Scientist: The target is RemQ from Streptomyces: MSSGSRGRRRGTGDTRAQILDAARSAFAAHGYQATTLRAVAYAAGVDASLIHHFFGPKEALFRAATGREPHLAGLTSGALASGDGERVLRACLDQWESPEQRAPVLAVVRSTLAHAPAAARLRDFVSVELQSALAGQLGGADAEVRAALVGSQLIGLMVARHVVPVEPLASADRDTVVGLLAPALGRCLGETPEG

The starting minibinder is: MSRAELLFLILNQYMYIMGQIEIYREERAALADEDEEALEELERDARRRLRADAREYEELVRYGYRNGLISRERARRLLRNLRELVQ

Modelled complex:
């Protein structure tokens, strides 16, 4: 009985911070998709309704905890800079598992296929602003082509797996897709082959 | 944060904004013209989301310039690209 006042509440600021600490840990350990508000609540020692009260949906909690939008969660964990083709691929597959998070990417694909001005806008943005700077990061022969190939393979995979869909690729488990495609992405990113 | 990571984030955000604009157009086209309240709410929600997404893009560009990851000239072009995209 005497410990109840000591353990439960220190004020709204302490509780909010406890939730954020738990959320950061959970998102770091399990990723955005696998983390639930219930798991964060359990880790923080609070009821899940309190998380919803302070932050709202999982998306808002993620922004509060990390400062990032959920659709960027896996893409930016240093994988591209390190040349880790498997990590890049898994991050994209994680993003695409969510219909909500893949929908804008699919919309860009539809728009660029249907309308030459949309395709030209994206092409100009990529070629003028990003491709040479990214190739400089990658280094080595054909770096601009290799950077473009990474993007083309990821978009192609998304279309074949989630849009068409092409069986058996659409139903293949993620480890199979990763095992087959990640070595090719790694070569584009400058990774040393295993063995 | 490396230059490559920043540029990739900026590209991803640019594409995300492009996609949100296209989704809005599709949602608007699916509404009957006679449902003016639904259309007004759709437009309000779309503008709110677009402002938030645009702010994130701008924050990435500002971060890049302030930390020497992109030149002033590139930052200006990236911001112009956003303006042209969102009109």
């Amino acid at each position: 009985m005497s410990s109840g006042s000591r353990g439960r509440r220190r004020g709204t600021g302490d509780t909010r911070a406890q939730i954020l600490d738990a959320a950061r840990s959970a998102f770091a350990a399990h990723g955005y998709q696998a983390t639930t508000l219930r798991a964060v609540a359990y880790a923080a020692g609070v009821d899940a309704s309190l998380i919803h009260h302070f932050f709202g949906p999982k998306e808002a909690l993620f922004r509060a905890a990390t400062g990032r939008e959920p659709h960027l969660a896996g893409l930016t964990s240093g994988a591209l800079a390190s040349g880790d083709g498997e990590r890049v691929l898994r991050a994209c597959l994680d993003q695409w598992e969510s219909p909500e998070q893949r929908a804008p990417v699919l919309a860009v694909v539809r728009s660029t296929l249907a309308h030459a001005p949309a395709a030209a806008r994206l092409r100009d943005f990529v070629s003028v602003e990003l491709q040479s700077a990214l190739a400089g990061q990658l280094g080595g022969a054909d770096a601009e082509v290799r950077a473009a190939l990474v993007g083309s393979q990821l978009i192609g995979l998304m279309v074949a797996r989630h849009v068409v869909p092409v069986e058996p690729l659409a139903s293949a488990d993620r480890d199979t897709v990763v095992g087959l495609l990640a070595p090719a992405l790694g070569r584009c990113l400058g990774e040393t082959p295993e063995g | 944060m490396s230059r490559a990571e920043l540029l990739f984030l900026i590209l991803n955000q640019y594409m995300y904004i492009m996609g949100q604009i296209e989704i809005y157009r599709e949602e608007r086209a699916a509404l009957a013209d006679e449902d003016e309240e639904a259309l007004e709410e759709l437009e309000r929600d779309a503008r709110r989301r677009l402002r938030a997404d645009a702010r994130e893009y701008e924050e990435l560009v500002r971060y890049g310039y302030r930390n020497g990851l992109i030149s002033r000239e590139r930052a200006r072009r990236l911001l112009r690209n956003l303006r042209e995209l969102v009109q």

Where do they meet?

Colleague: The structures and binding effects here are all computed, not measured. Binder helix 1 lies across a largely helical target surface, with nonpolar residues such as L72, L80, V108, L122, F125 and L130 alongside the charged R110, R121 and E129. Binder helix 3 adds contacts around target F125 and E129.

Scientist: Binder M18 packs against target V108 and L122. What does M18W do?

Colleague: It is predicted to stabilize the complex greatly. The pose shifts, and tryptophan keeps those neighbors while reaching target T112, A118 and R121. Its broad ring probably fills space that methionine leaves open. This becomes the working design.

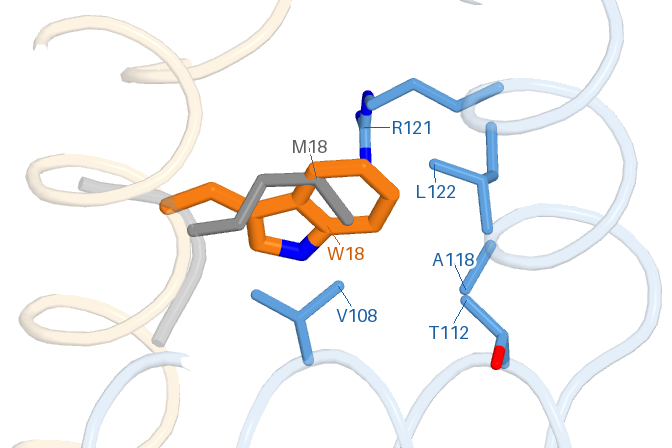
M18W beside target V108, T112, A118, R121 and L122, with the old side chain gray, the new one orange and the target blue. The close-ups each come from a single predicted structure, whose polar contacts are dashed; the discussion ignores those that don't recur across predictions.

Scientist: What about Y14R, G19Q and N81A together? Y14 rests on target F125, G19 grazes P104, A107 and V108, and N81 grazes F125 and E129.

Colleague: That design scores far below the working design, and the model cannot place it reliably. Losing an aromatic contact or crowding the space beside glycine could be responsible, but the mutations aren't separated.

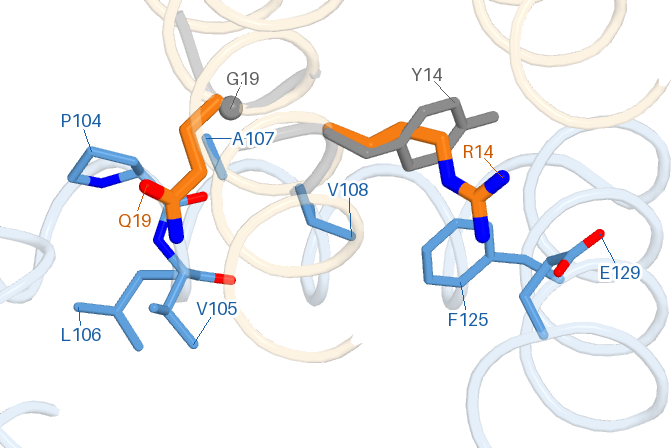
G19Q and Y14R overlaid on the earlier pose, near target P104, A107, V108 and F125.

Scientist: And L11F, E22D and R77M? L11 contacts target F125, E129 and L130. E22 lies against A107 and hydrogen-bonds to S111, while R77 forms a salt bridge with E129.

Colleague: Affinity is expected to fall sharply, and no dependable pose emerges. Phenylalanine may be too bulky, aspartate may fall short of S111, and methionine cannot form the salt bridge. Their shares are unknown.

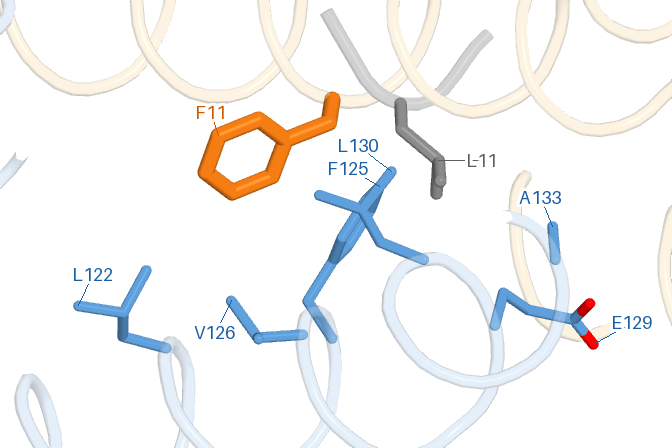
L11F among target L122, F125, V126, E129, L130 and A133.

Scientist: W18 spans target V108, T112, A118, R121 and L122. How does W18L compare?

Colleague: It is predicted to diminish binding severely. Leucine keeps A118, R121 and L122 but loses V108 and T112, and new contacts elsewhere don't compensate. Since methionine also scores far below tryptophan, this hollow seems to need breadth as well as hydrophobicity.

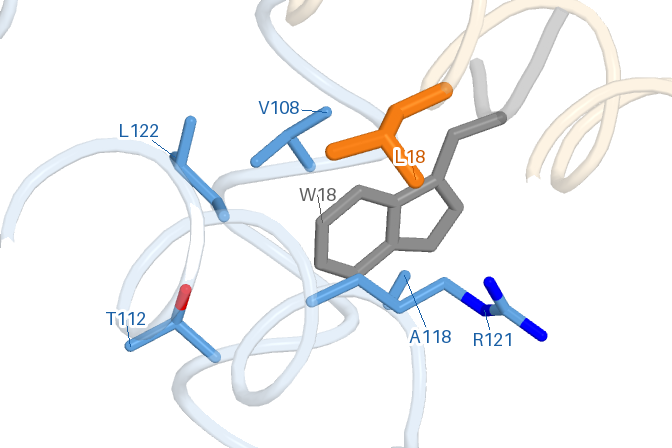
W18L beside target V108, T112, A118, R121 and L122.

Scientist: Suppose we combine Y16F, W18R and E56G. Y16 sits against target H71 and P104, W18 fills its hollow, and E56 only brushes R68 and L72.

Colleague: The design scores far lower, with its placement uncertain. Arginine would put a positive charge in a mostly nonpolar hollow beside target R121. That is a plausible cause, though the lost tyrosine hydroxyl or a helix-loosening glycine may contribute.

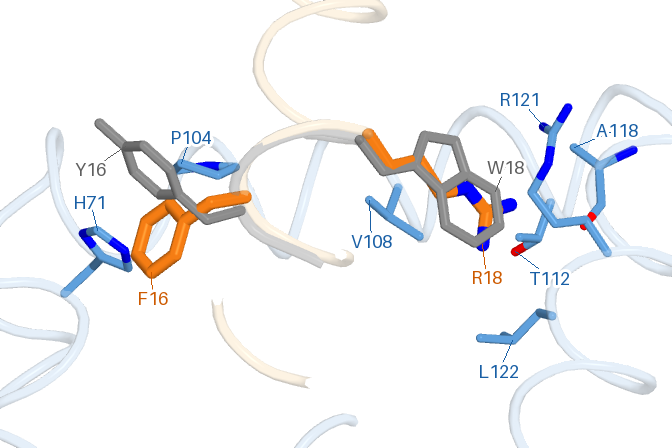
W18R and Y16F overlaid on the earlier pose, near target H71, P104, V108 and R121.

Scientist: How about F8Y, L11R and R77V? F8 contacts target S77 and L80, L11 meets F125, E129 and L130, and binder R77 pairs with E129.

Colleague: Together they are predicted to destabilize the complex heavily, leaving no trustworthy pose. Burying a hydroxyl and a charge in nonpolar surroundings could be costly, and the salt bridge goes too.

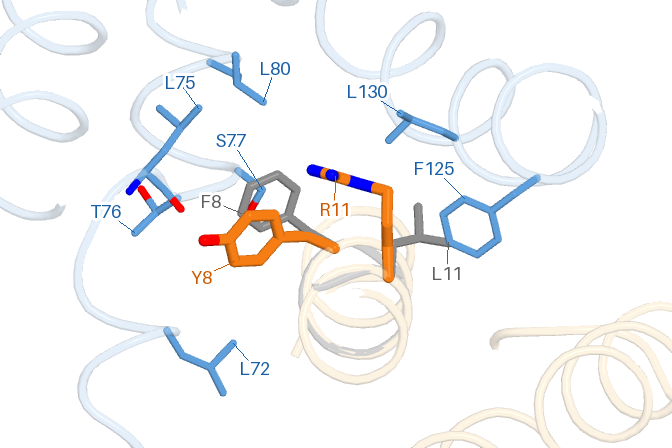
F8Y and L11R overlaid on the earlier pose, near target L75, L80, F125 and L130.

Scientist: Binder E84 makes only glancing contact with target R121. What happens with E84D?

Colleague: Predicted binding is essentially unchanged. The pose shifts, but aspartate also just brushes R121, so shortening the side chain probably gives up little. The working design keeps E84.

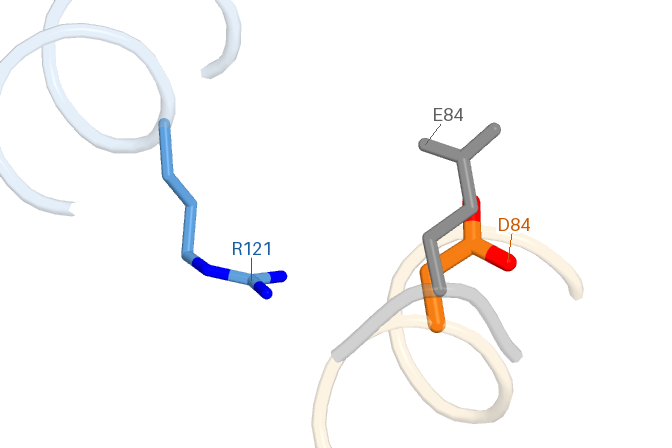
E84D near target R121.

Scientist: What of N12M, E56K and R77F? N12 lightly touches target H71 and L72, E56 brushes R68 and L72, and R77 has its salt bridge to E129.

Colleague: This combination is expected to enhance affinity, and all three mutations enter the working design. In a shifted pose, F77 packs against target F125 and E129, while M12 and K56 only graze L72. Aromatic packing may more than replace the salt bridge, but no mutation can take the credit alone.

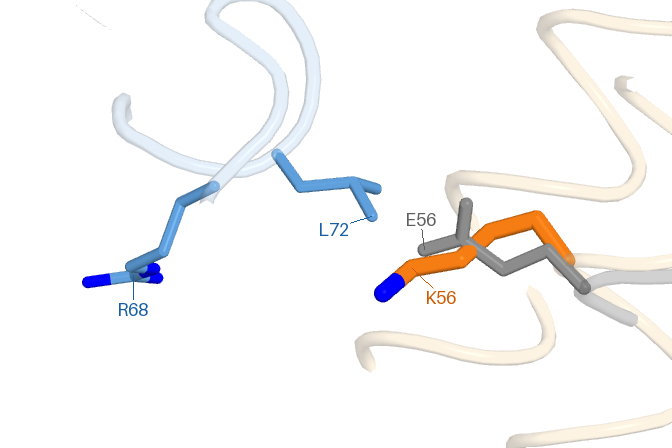
E56K near target R68 and L72.

Scientist: Y16 still rests on target H71 and P104. What does Y16K do?

Colleague: It scores far below the working design. Lysine keeps P104 but loses H71, and the binder shifts, with F8 leaving target L75 and T76 for V88 and V150. The tyrosine ring may hold helix 1 in register in a way a flexible, charged chain cannot.

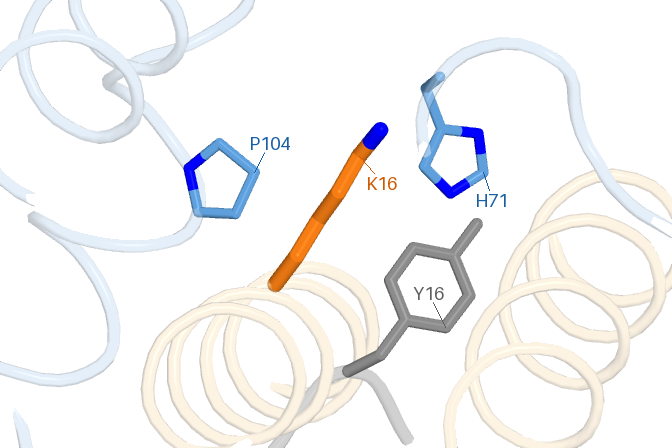
Y16K beside target H71 and P104.

Scientist: Consider F8Y, Y14A and N81K. F8 now nestles among target L75, T76, S77, L80 and L130. Y14 hydrogen-bonds to R121 and packs against it, F125 and V126, while N81 contacts F125.

Colleague: A large loss of binding is predicted. The pose changes and Y8 meets target V88 instead. A14 and K81 touch only F125, and binder F77 loses its contact there. Removing the ring at 14 and adding a hydroxyl at 8 are both suspects, though neither is isolated.

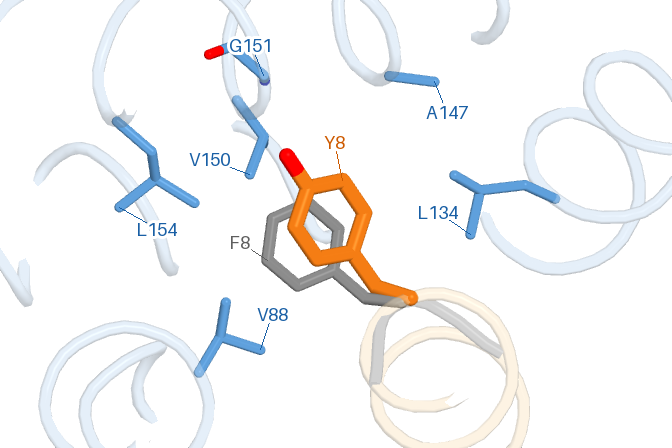
F8Y with the old binder overlaid on the new pose, near target V88, L134, V150 and L154.

Scientist: E22 lies against target A107 and S111, hydrogen-bonding to the serine. What about E22K?

Colleague: That mutation alone is expected to reduce affinity drastically, and the model finds no convincing arrangement. Lysine cannot accept a hydrogen bond as glutamate can, and it may be repelled by nearby target R110.

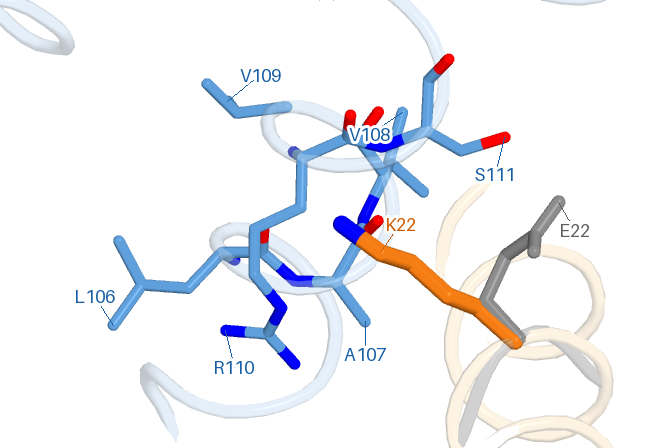
E22K overlaid on the earlier pose, near target A107, R110 and S111.

Scientist: And Q13L, Y16H and W18H? Q13 hydrogen-bonds to target H71, Y16 contacts H71 and P104, and W18 now reaches V126 as well as its earlier neighbors.

Colleague: They are predicted to destabilize the complex greatly, and the pose is unresolved. Leucine cannot make that hydrogen bond, and histidine is smaller and more polar than either ring it replaces. Any of these could matter.

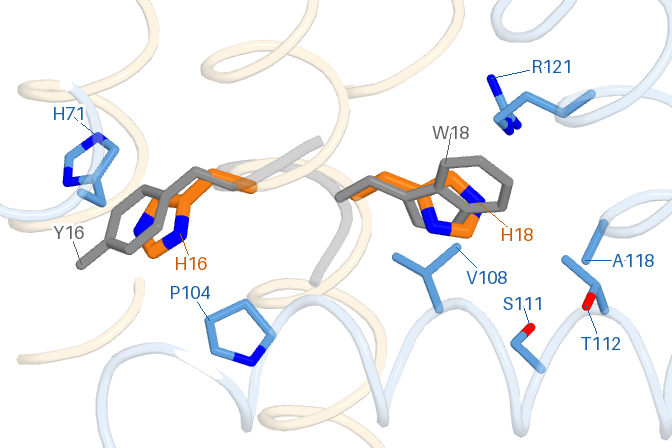
W18H and Y16H overlaid on the earlier pose, near target H71, P104, V108 and R121.

Scientist: E84 is still barely within reach of target R121. How does E84F fare?

Colleague: It scores about level with the working design, which stays as it is. Phenylalanine hardly meets R121 either. Taken with the aspartate result, this suggests the position is too peripheral for size or charge to matter much.

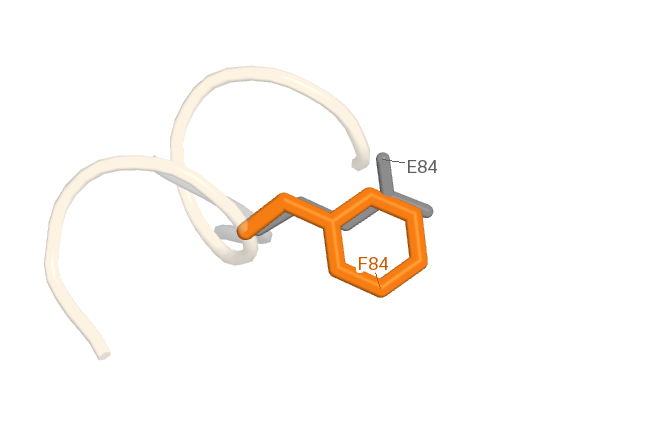
E84F, with no target residue close enough to be drawn.

Scientist: Binder I23 packs against target A103, P104 and A107. What does I23W do?

Colleague: It is predicted to diminish binding substantially. Tryptophan only skims A103 and A107, while binder M15 loses target V108 and Y16 loses P104. This patch seems too shallow for the ring, which may lever the helix away.

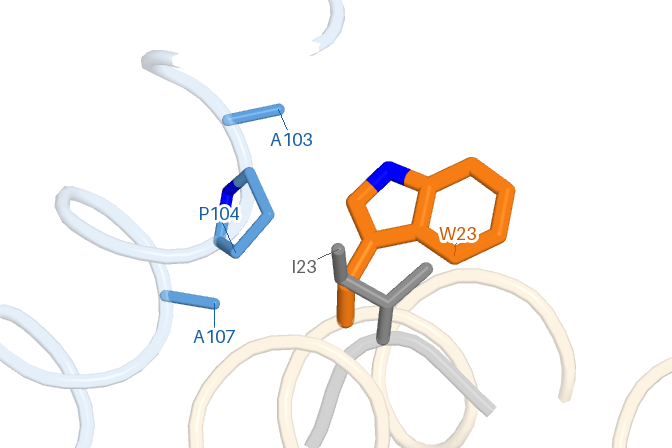
I23W beside target A103, P104 and A107.

Scientist: What about K56M, R74F and L78N? K56 grazes target L72, R74 forms a salt bridge with E129 and a hydrogen bond with S132, and L78 rests on F125.

Colleague: Expected affinity drops steeply. F74 packs against target F125 and E129 without either polar bond, N78 scarcely reaches F125, and M56 brushes R63, R68 and E69. The pose shifts, and binder L11 and Y14 lose contacts. With R77 already replaced, removing the remaining salt bridge to E129 may hurt, but so may the polar residue at 78.

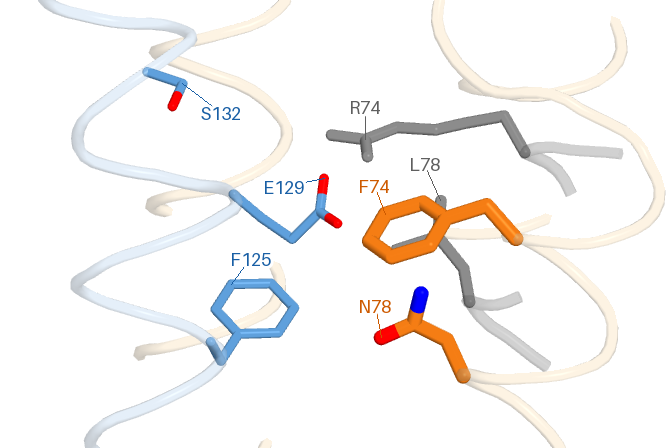
R74F and L78N near target F125, E129 and S132.

Scientist: Which design comes out best overall?

Colleague: The one carrying M18W, N12M, E56K and R77F. It scores far above the start, and its interface is modelled with confidence: MSRAELLFLILMQYMYIWGQIEIYREERAALADEDEEALEELERDARRRLRADARKYEELVRYGYRNGLISRERARFLLRNLRELVQ

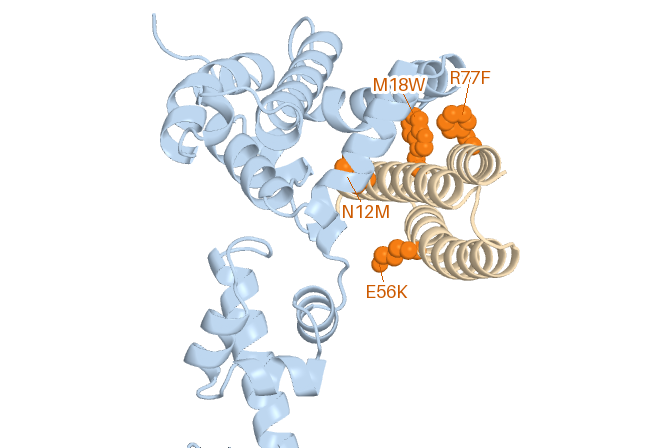
The final complex, target pale blue and binder pale orange, with side chains that differ from the start as orange spheres.

Scientist: So what does this target want from a binder?

Colleague: The predictions favor a helix 1 with side chains sized to each patch. Single mutations give the clearest evidence: tryptophan at 18 for the hollow between target V108 and L122, tyrosine at 16 against H71 and P104, glutamate at 22 by S111, and compact isoleucine at 23 against A103 and A107.

The modelled contacts and combined mutations also support, less firmly, nonpolar F8 and L11 near target L130, and Y14 against R121 and F125. On helix 3 they favor R74 paired with target E129, and F77 and L78 against F125. Binder position 84 appears tolerant.

The predictions argue against a smaller side chain at 18, lysine at 16 or 22, and a bulky ring at 23. Added polarity at 8, 11 or 78 also looks risky, though it appears only alongside other mutations.